# Reshaping a nanobody against an Ignavibacteria endonuclease domain

The starting design is a nanobody modelled against an endonuclease domain-containing protein from an Ignavibacteria bacterium. All structures and binding effects here come from computer prediction, not from experiments.

Target sequence: MRNPYEQIDMIKIARQMRKKMTPAERKLWERLRGRRLGGFKFLRQHVVRDSIADFYCHELRLIIEVDGEAHQSPIQQERDDERDFQLAAHGYCTVRVSNADVLTDLDAVCERLLDLIYAEIDHLL

Starting nanobody, numbered sequentially rather than by an antibody scheme: QVQLVETGGGLVQPGGSLKLSCAASGSISSLIAVGWYRQAPGKQRELVATMIGDYPRISEDSVKGRFTISRDNAKNTVYLQMNSLKPEDTAVYYCNAIGLAGGIQTYWGQGTQVTVSS

This is the structural model for those sequences.
Amino acid sequence: MRNPYEQIDMIKIARQMRKKMTPAERKLWERLRGRRLGGFKFLRQHVVRDSIADFYCHELRLIIEVDGEAHQSPIQQERDDERDFQLAAHGYCTVRVSNADVLTDLDAVCERLLDLIYAEIDHLL
Amino acid sequence: QVQLVETGGGLVQPGGSLKLSCAASGSISSLIAVGWYRQAPGKQRELVATMIGDYPRISEDSVKGRFTISRDNAKNTVYLQMNSLKPEDTAVYYCNAIGLAGGIQTYWGQGTQVTVSS
């Protein structure tokens, strides 16, 4: 059980991270903000349970993470897998996009995100 | 507390047009998706069209090019424009919606009759 002081600290950290987005995060945010991706509302650097999501859509319970090159180590991959598993157990879906793809082929990233969203929603209809 | 209401059905001659509406009311923060289904007598209910977010798709081949789905976010309403209607389009049309109201929830309307006959 997470203690209340840890939750307040996470909110403060998320607020500071929103002020210091990376270039890739800024590029993707311009495509997400204002319901620009598929009409869905995204939030940036949002606290979801025990984590800070790069982008979060509450309507879809969807987390988008922009992974830099440091996320390539086996140890970091294992930690990411465990985090994603715990979030999935609580109904959240995590999609990871590479920092390089956002910087070099943002249209393809957005198209892939939409395809994943549409496929998931089709199962509910 | 959330209700879906279909309107716009009726009797129309072959070749005519109708515009169905699916309006959501009550405490709903957003419509995530809407599906239009139809069921003719003695047949299984079939998916005709979907609107996921702001993305339209026609799901039934026999109506492609004749039916168009659209959305008015200000009215929280999704429309099915049906042109060049044929007797085979006769059915009860239902809207099905997925929305956020305290959680992701599925809703069904009561249906509206469309009859295409001379």
């Amino acid at each position: 059980m997470r203690n209340p002081y840890e939750q307040i600290d996470m909110i403060k950290i998320a607020r500071q991270m929103r002020k210091k987005m990376t270039p890739a995060e800024r590029k993707l945010w311009e495509r997400l903000r204002g319901r620009r991706l598929g009409g869905f509302k995204f939030l940036r650097q949002h606290v979801v349970r025990d984590s800070i999501a790069d982008f979060y859509c509450h309507e879809l319970r969807l987390i988008i993470e922009v992974d830099g090159e440091a996320h390539q180590s086996p140890i970091q991959q294992e930690r990411d897998d465990e985090r994603d598993f715990q979030l999935a157990a609580h109904g959240y879906c995590t999609v990871r996009v590479s920092n390089a793809d956002v910087l070099t082929d943002l249209d393809a990233v957005c198209e892939r995100l939409l395809d994943l969203i549409y496929a998931e929603i089709d199962h509910l209809l | 507390q959330v209700q879906l209401v279909e309107t716009g059905g009726g009797l129309v001659q072959p070749g005519g047009s109708l515009k169905l509406s699916c309006a959501a009311s009550g405490s709903i923060s957003s419509l995530i998706a809407v599906g239009w289904y139809r069921q003719a007598p003695g047949k299984q209910r079939e998916l005709v069209a979907t609107m996921i977010g702001d993305y339209p798709r026609i799901s039934e081949d026999s109506v492609k090019g004749r039916f168009t789905i659209s959305r008015d976010n200000a009215k929280n309403t999704v429309y099915l424009q049906m042109n060049s209607l044929k007797p085979e389009d006769t059915a009860v049309y239902y809207c099905n919606a997925i929305g956020l109201a305290g959680g992701i929830q599925t809703y069904w309307g009561q249906g509206t009759q469309v009859t295409v006959s001379s």

In CDR1, S30 hydrogen-bonds to target E59, I32 rests against target E59 and I121, and A33 meets target L125. In CDR2, T50, I52 and Y55 cover the target's Y118, I121, D122 and L125 between them. Binder R57 forms a salt bridge with target D122, and binder D54 makes a backbone hydrogen bond with target G38. In CDR3, I98 lies against target L124 and L125, and L100 against target H58 and E59.

Every swap is in the binder, and each mutant is built on and compared with the baseline, the best design so far.

## 1. L31->F and I52->L

According to the prediction, L31->F with I52->L makes the binder far worse at holding the target. L31 has no consistent partner, while I52 lies against target Y118, I121, D122 and L125. The mutant cannot be placed reliably, so neither swap can be singled out.

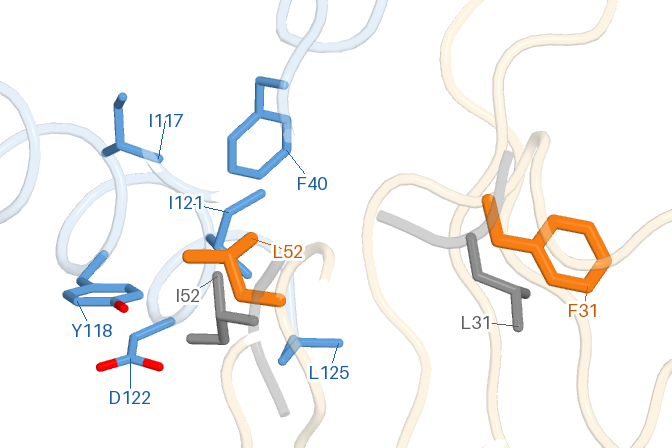
I52->L and L31->F near target Y118, I121, D122 and L125, with old side chains gray, new ones orange and target residues blue. Here and below, any dashes link polar atoms that lie close in one sampled model; the description keeps to bonds found in a majority of the models.

## 2. I32->V and T106->S

The I32->V and T106->S pair is predicted to help binding, and both enter the baseline. V32 keeps target E59 and I121 and adds F40 and L60, while S106 only grazes target L124. Binder D54 gains a hydrogen bond to the backbone of target G39, though S30 loses its bond to target E59. The smaller valine may nestle better into this largely hydrophobic patch, but its effect is not isolated.

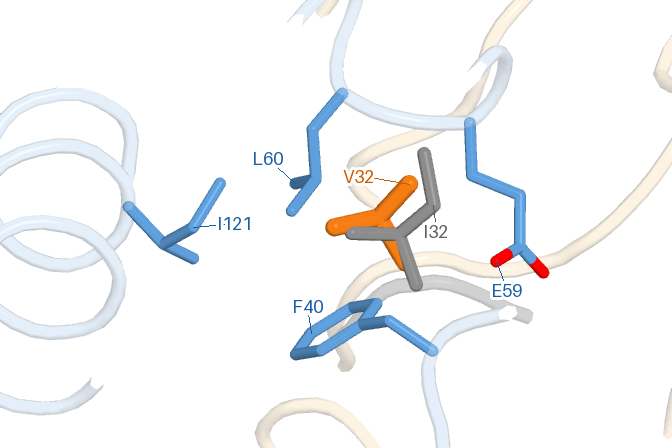
I32->V beside target F40, E59, L60 and I121.

## 3. V32->A and L100->G

In the V32->A, L100->G mutant, predicted recognition of the target is poorer than in the baseline. A32 retains only target E59, losing F40, L60 and I121. G100 trades leucine's contacts with target H58 and R61 for a backbone hydrogen bond to R61. Binder R71 gains a salt bridge to target E59, which apparently cannot repay the lost hydrophobic surface.

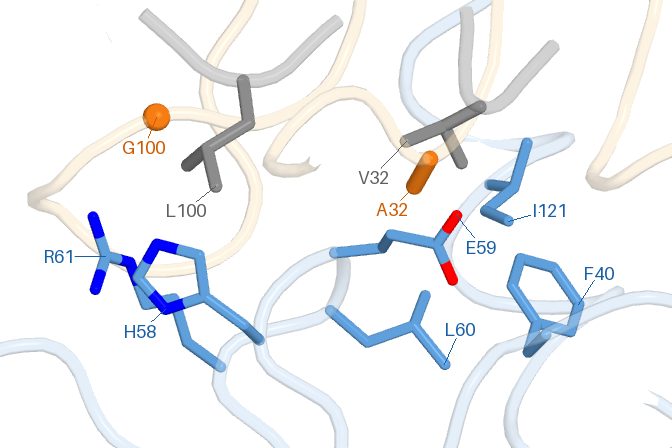
V32->A and L100->G with target F40, H58, E59, L60, R61 and I121.

## 4. Y55->L and I98->M

If Y55->L with I98->M is tested, it is expected to fall far behind the baseline. No dependable bound arrangement emerges. Losing the aromatic ring against target Y118 could be responsible, as could putting a flexible methionine beside target L124 and L125.

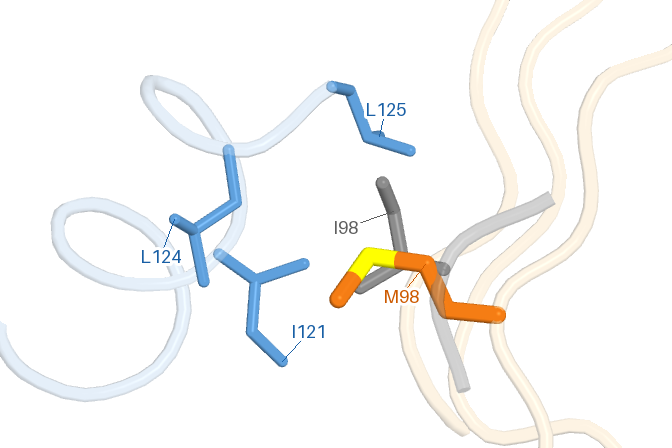
I98->M near target I121, L124 and L125.

## 5. I98->L

On its own, I98->L weakens predicted affinity for the target. Leucine meets target L124 and L125 just as isoleucine does, so the contacts do not explain the drop. The baseline keeps I98.

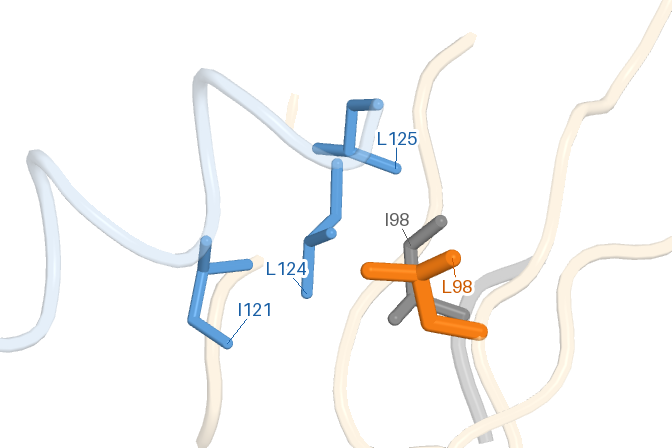
I98->L beside target I121, L124 and L125.

## 6. S30->R and D54->L

The prediction has S30->R with D54->L leaving the binder far worse at holding the target. S30 only brushes target E59, and R30 finds no lasting partner. L54 loses all of aspartate's contacts with the target's G38 and G39 loop, hydrogen bonds included, and binder V32 parts from target E59 and I121. Leucine's side chain cannot hydrogen-bond, making it the likelier culprit.

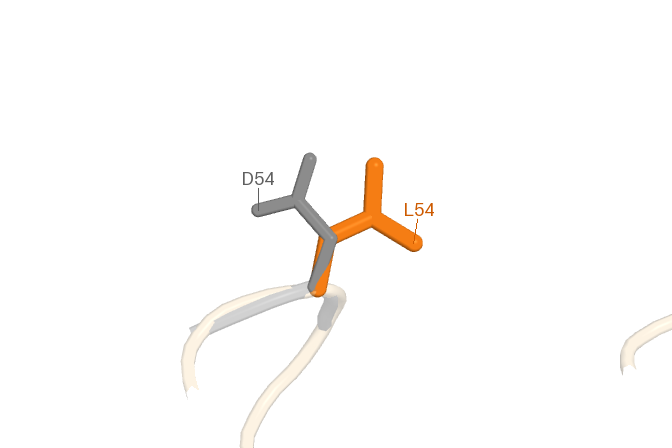
D54->L, with the old binder laid onto the new pose and no target residue close enough to draw.

## 7. I52->L and G99->S

Together, I52->L and G99->S help binding in the model, and both join the baseline. L52 keeps target Y118 and I121 and exchanges L125 for D122. S99 has no regular partner, but its neighbours rearrange: L100 moves from target H58 and R61 to L60, while A101 meets target H58 and takes over G102's backbone hydrogen bond to target R61.

Serine is less flexible than glycine and may reshape CDR3, though the credit cannot be divided. Leucine at 52 is evidently acceptable here, which casts suspicion on L31->F in mutant 1.

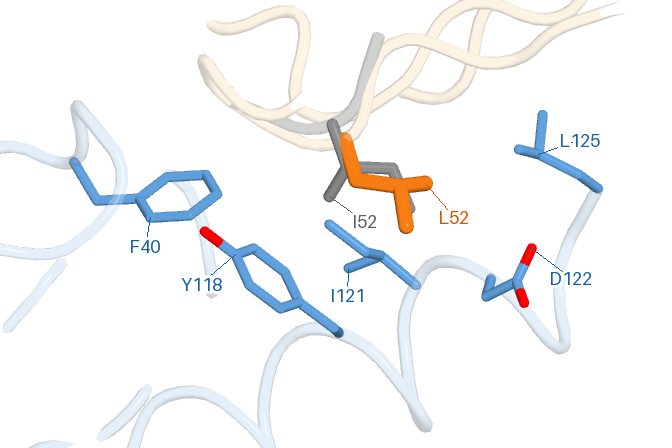
I52->L among target F40, Y118, I121, D122 and L125.

## 8. R57->H

With R57->H, computed recognition of the target is far poorer than in the baseline. Arginine forms the salt bridge with target D122, and with histidine the model finds no convincing complex. Histidine is shorter and mostly uncharged at neutral pH, so it probably cannot sustain that pairing.

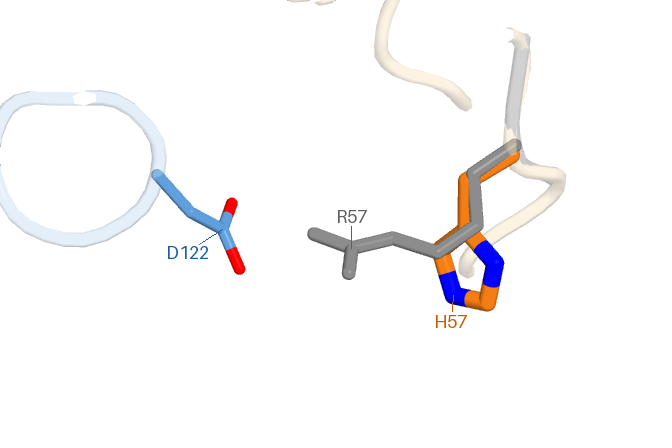
R57->H near target D122, with the mutant laid onto the earlier design's pose.

## 9. R57->K

If R57->K is tested, it is predicted to come out about level with the baseline. Lysine preserves the salt bridge to target D122. Alongside the histidine result, this suggests that a positive charge on a long side chain is what matters. The baseline retains R57.

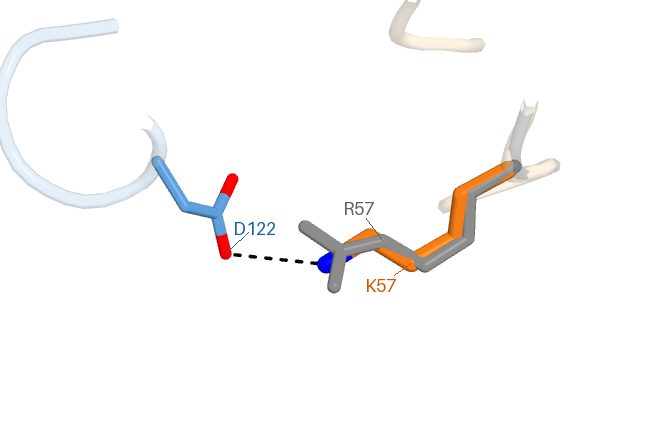
R57->K beside target D122.

## 10. Y55->N and A101->T

Combining Y55->N and A101->T greatly weakens predicted affinity, and the binder's position becomes uncertain. Asparagine removes the ring that lies against target Y118. Threonine adds a branched side chain where alanine sits against target H58 and bonds through its backbone to target R61. Either could do the damage.

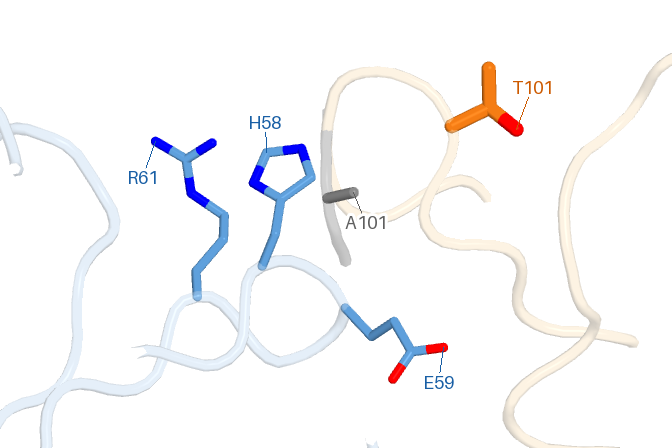
A101->T near target H58, E59 and R61, with the mutant laid onto the earlier design's pose.

## 11. V32->E and Y55->F

According to the prediction, V32->E with Y55->F makes the binder much worse at holding the target. No trustworthy placement results. Glutamate would bring a negative charge among the target's hydrophobic F40, L60 and I121, next to its acidic E59. That seems harsher than removing the hydroxyl from the ring facing target Y118, but the swaps are not separated.

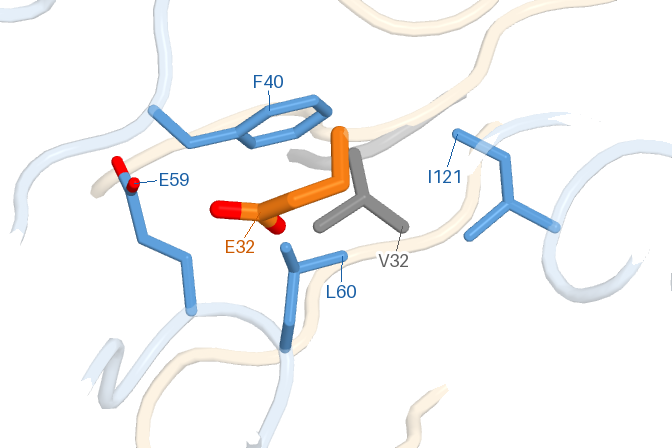
V32->E near target F40, E59, L60 and I121, with the mutant laid onto the earlier design's pose.

## 12. L52->I and G53->D

The L52->I and G53->D pair hurts predicted binding severely, leaving no credible docking. L52 lies against target Y118, I121 and D122, but isoleucine serves there in earlier baselines, so suspicion falls on D53. Glycine just skims target G38, F40 and I121, and there may be no room for a charged side chain.

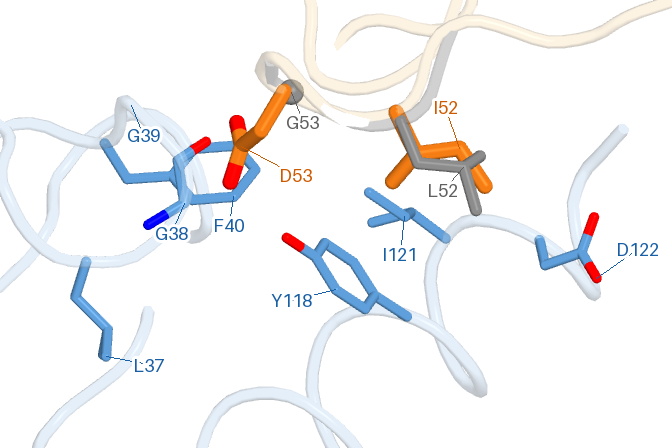
L52->I and G53->D near target G38, F40, Y118, I121 and D122, with the mutant laid onto the earlier design's pose.

## 13. D54->T and L100->R

In the D54->T, L100->R mutant, modelled recognition falls far below the baseline's. T54 still touches target G38 and G39, though its bonding to the G39 backbone switches to G38. R100 keeps target L124 but leaves L60, forming a salt bridge with target E120 and a hydrogen bond to the backbone of target G91.

The whole binder shifts, with A33 and I98 losing target L125, and L52 losing target D122. The new polar bonds may come at the price of a poorer overall fit.

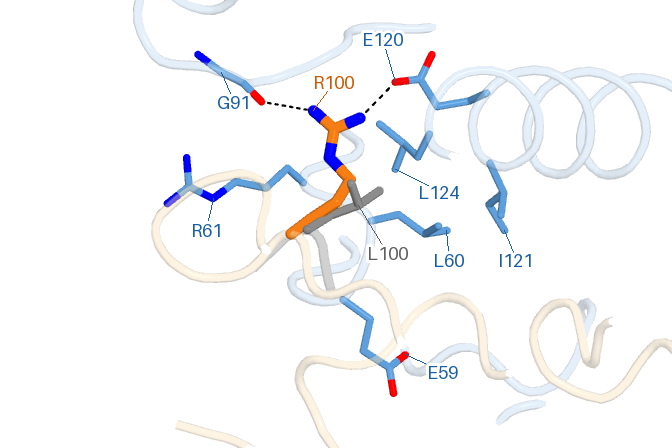
L100->R with target L60, G91, E120 and L124.

## 14. I98->L

If I98->L is tested on the current baseline, it is expected to come out ahead, and it is carried forward. L98 keeps target L124 but releases L125, while binder A33 loses target L125 and binder L52 loses target D122. These losses do not explain the gain.

The same swap is unfavorable in mutant 5, before I52->L and G99->S arrive. The preferred shape at 98 thus seems to depend on its surroundings, perhaps the rearranged CDR3.

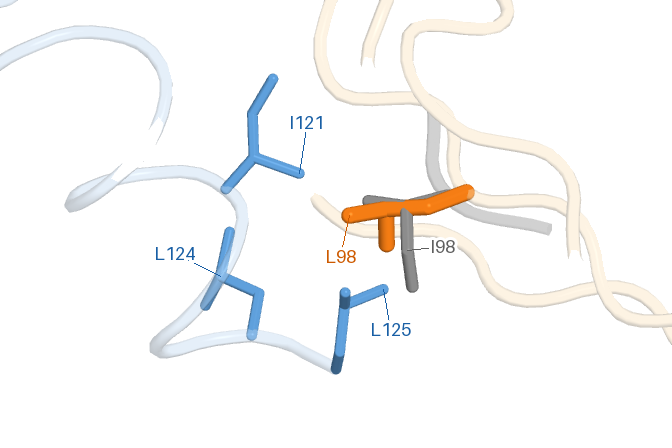
I98->L beside target I121, L124 and L125.

## 15. S30->T and L98->H

Pairing S30->T with L98->H sharply weakens computed affinity, and the model cannot settle on a complex. S30 has only a glancing contact with target E59, whereas L98 rests on target L124. A polar histidine against that leucine is the more plausible cause, though it is not tried alone.

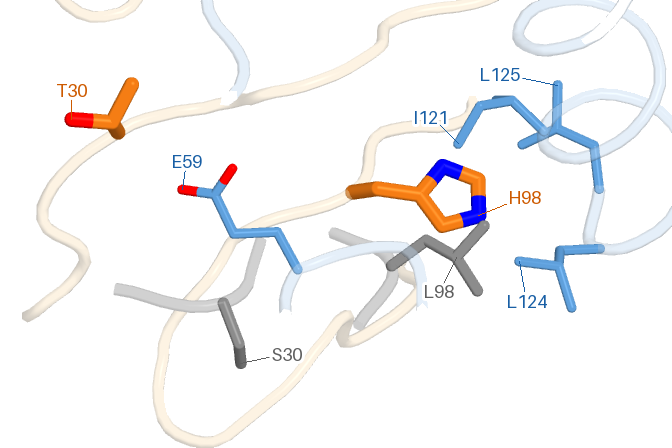
L98->H and S30->T near target E59, I121, L124 and L125.

## 16. S29->N

According to the prediction, S29->N leaves the binder about as good at holding the target. Serine scarcely reaches target E59, and asparagine leans on target R35 instead. This position appears peripheral, and the baseline keeps S29.

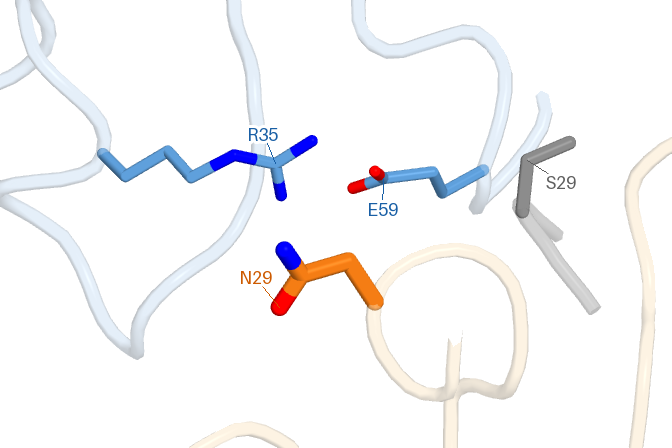
S29->N with target R35 and E59, the old binder laid onto the new pose.

## 17. L100->P

The L100->P swap is predicted to hurt binding badly. Leucine spans target L60 and L124, and with proline no reliable binding mode is found. Proline has less reach and constrains the backbone, possibly also disturbing the hydrogen bond from neighbouring A101 to target R61.

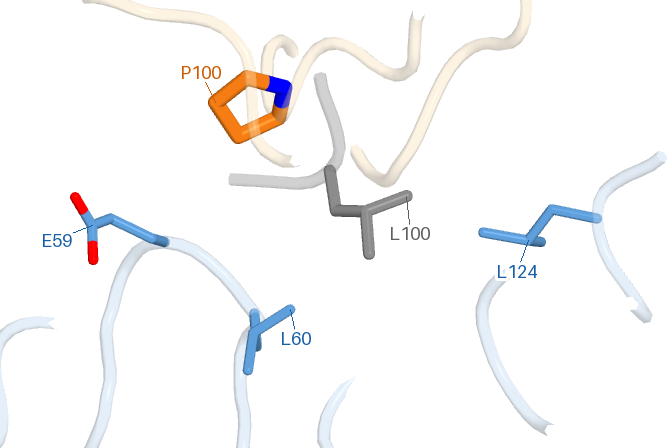
L100->P near target E59, L60 and L124.

## What this target wants from a binder

The best design is mutant 14, carrying I32->V, I52->L, I98->L, G99->S and T106->S. It is predicted to bind far better than the start, with a confidently modelled interface.

Final sequence: QVQLVETGGGLVQPGGSLKLSCAASGSISSLVAVGWYRQAPGKQRELVATMLGDYPRISEDSVKGRFTISRDNAKNTVYLQMNSLKPEDTAVYYCNALSLAGGIQSYWGQGTQVTVSS

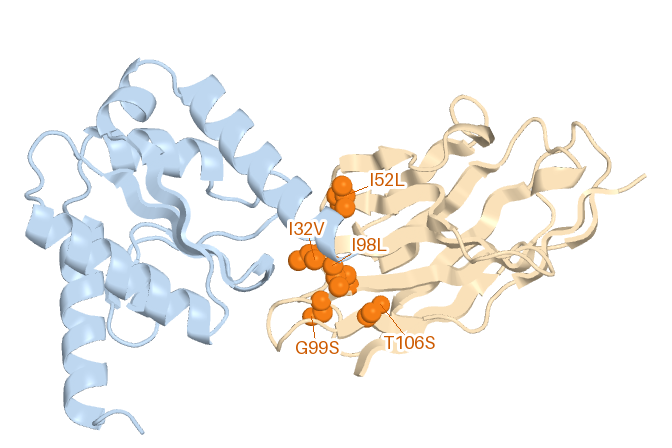
The final complex, with the target pale blue, the binder pale orange and side chains that differ from the start as orange spheres.

The predictions favor aliphatic side chains over the target's hydrophobic surface. Binder V32 fits among target F40, L60 and I121, and binder L52 covers the helical Y118 and I121. Binder L98, L100 and I104 gather around target L124, with L100 also reaching target L60, while binder L47 and T50 meet target L125. Tyrosine is the safest choice at 55, facing target Y118, although every replacement comes with a second swap.

Polar anchors complete the site. The predictions favor arginine or lysine at 57 for target D122, aspartate at 54 for the target's G38 and G39 loop, and alanine at 101, whose backbone bonds to target R61.

They disfavor histidine at 57 and proline at 100. Paired swaps also suggest avoiding charged or polar side chains at 32, 53, 98 and 100, and shrinking 32 or 100 too far. Even the choice between isoleucine and leucine at 98 is best judged in the design that will carry it.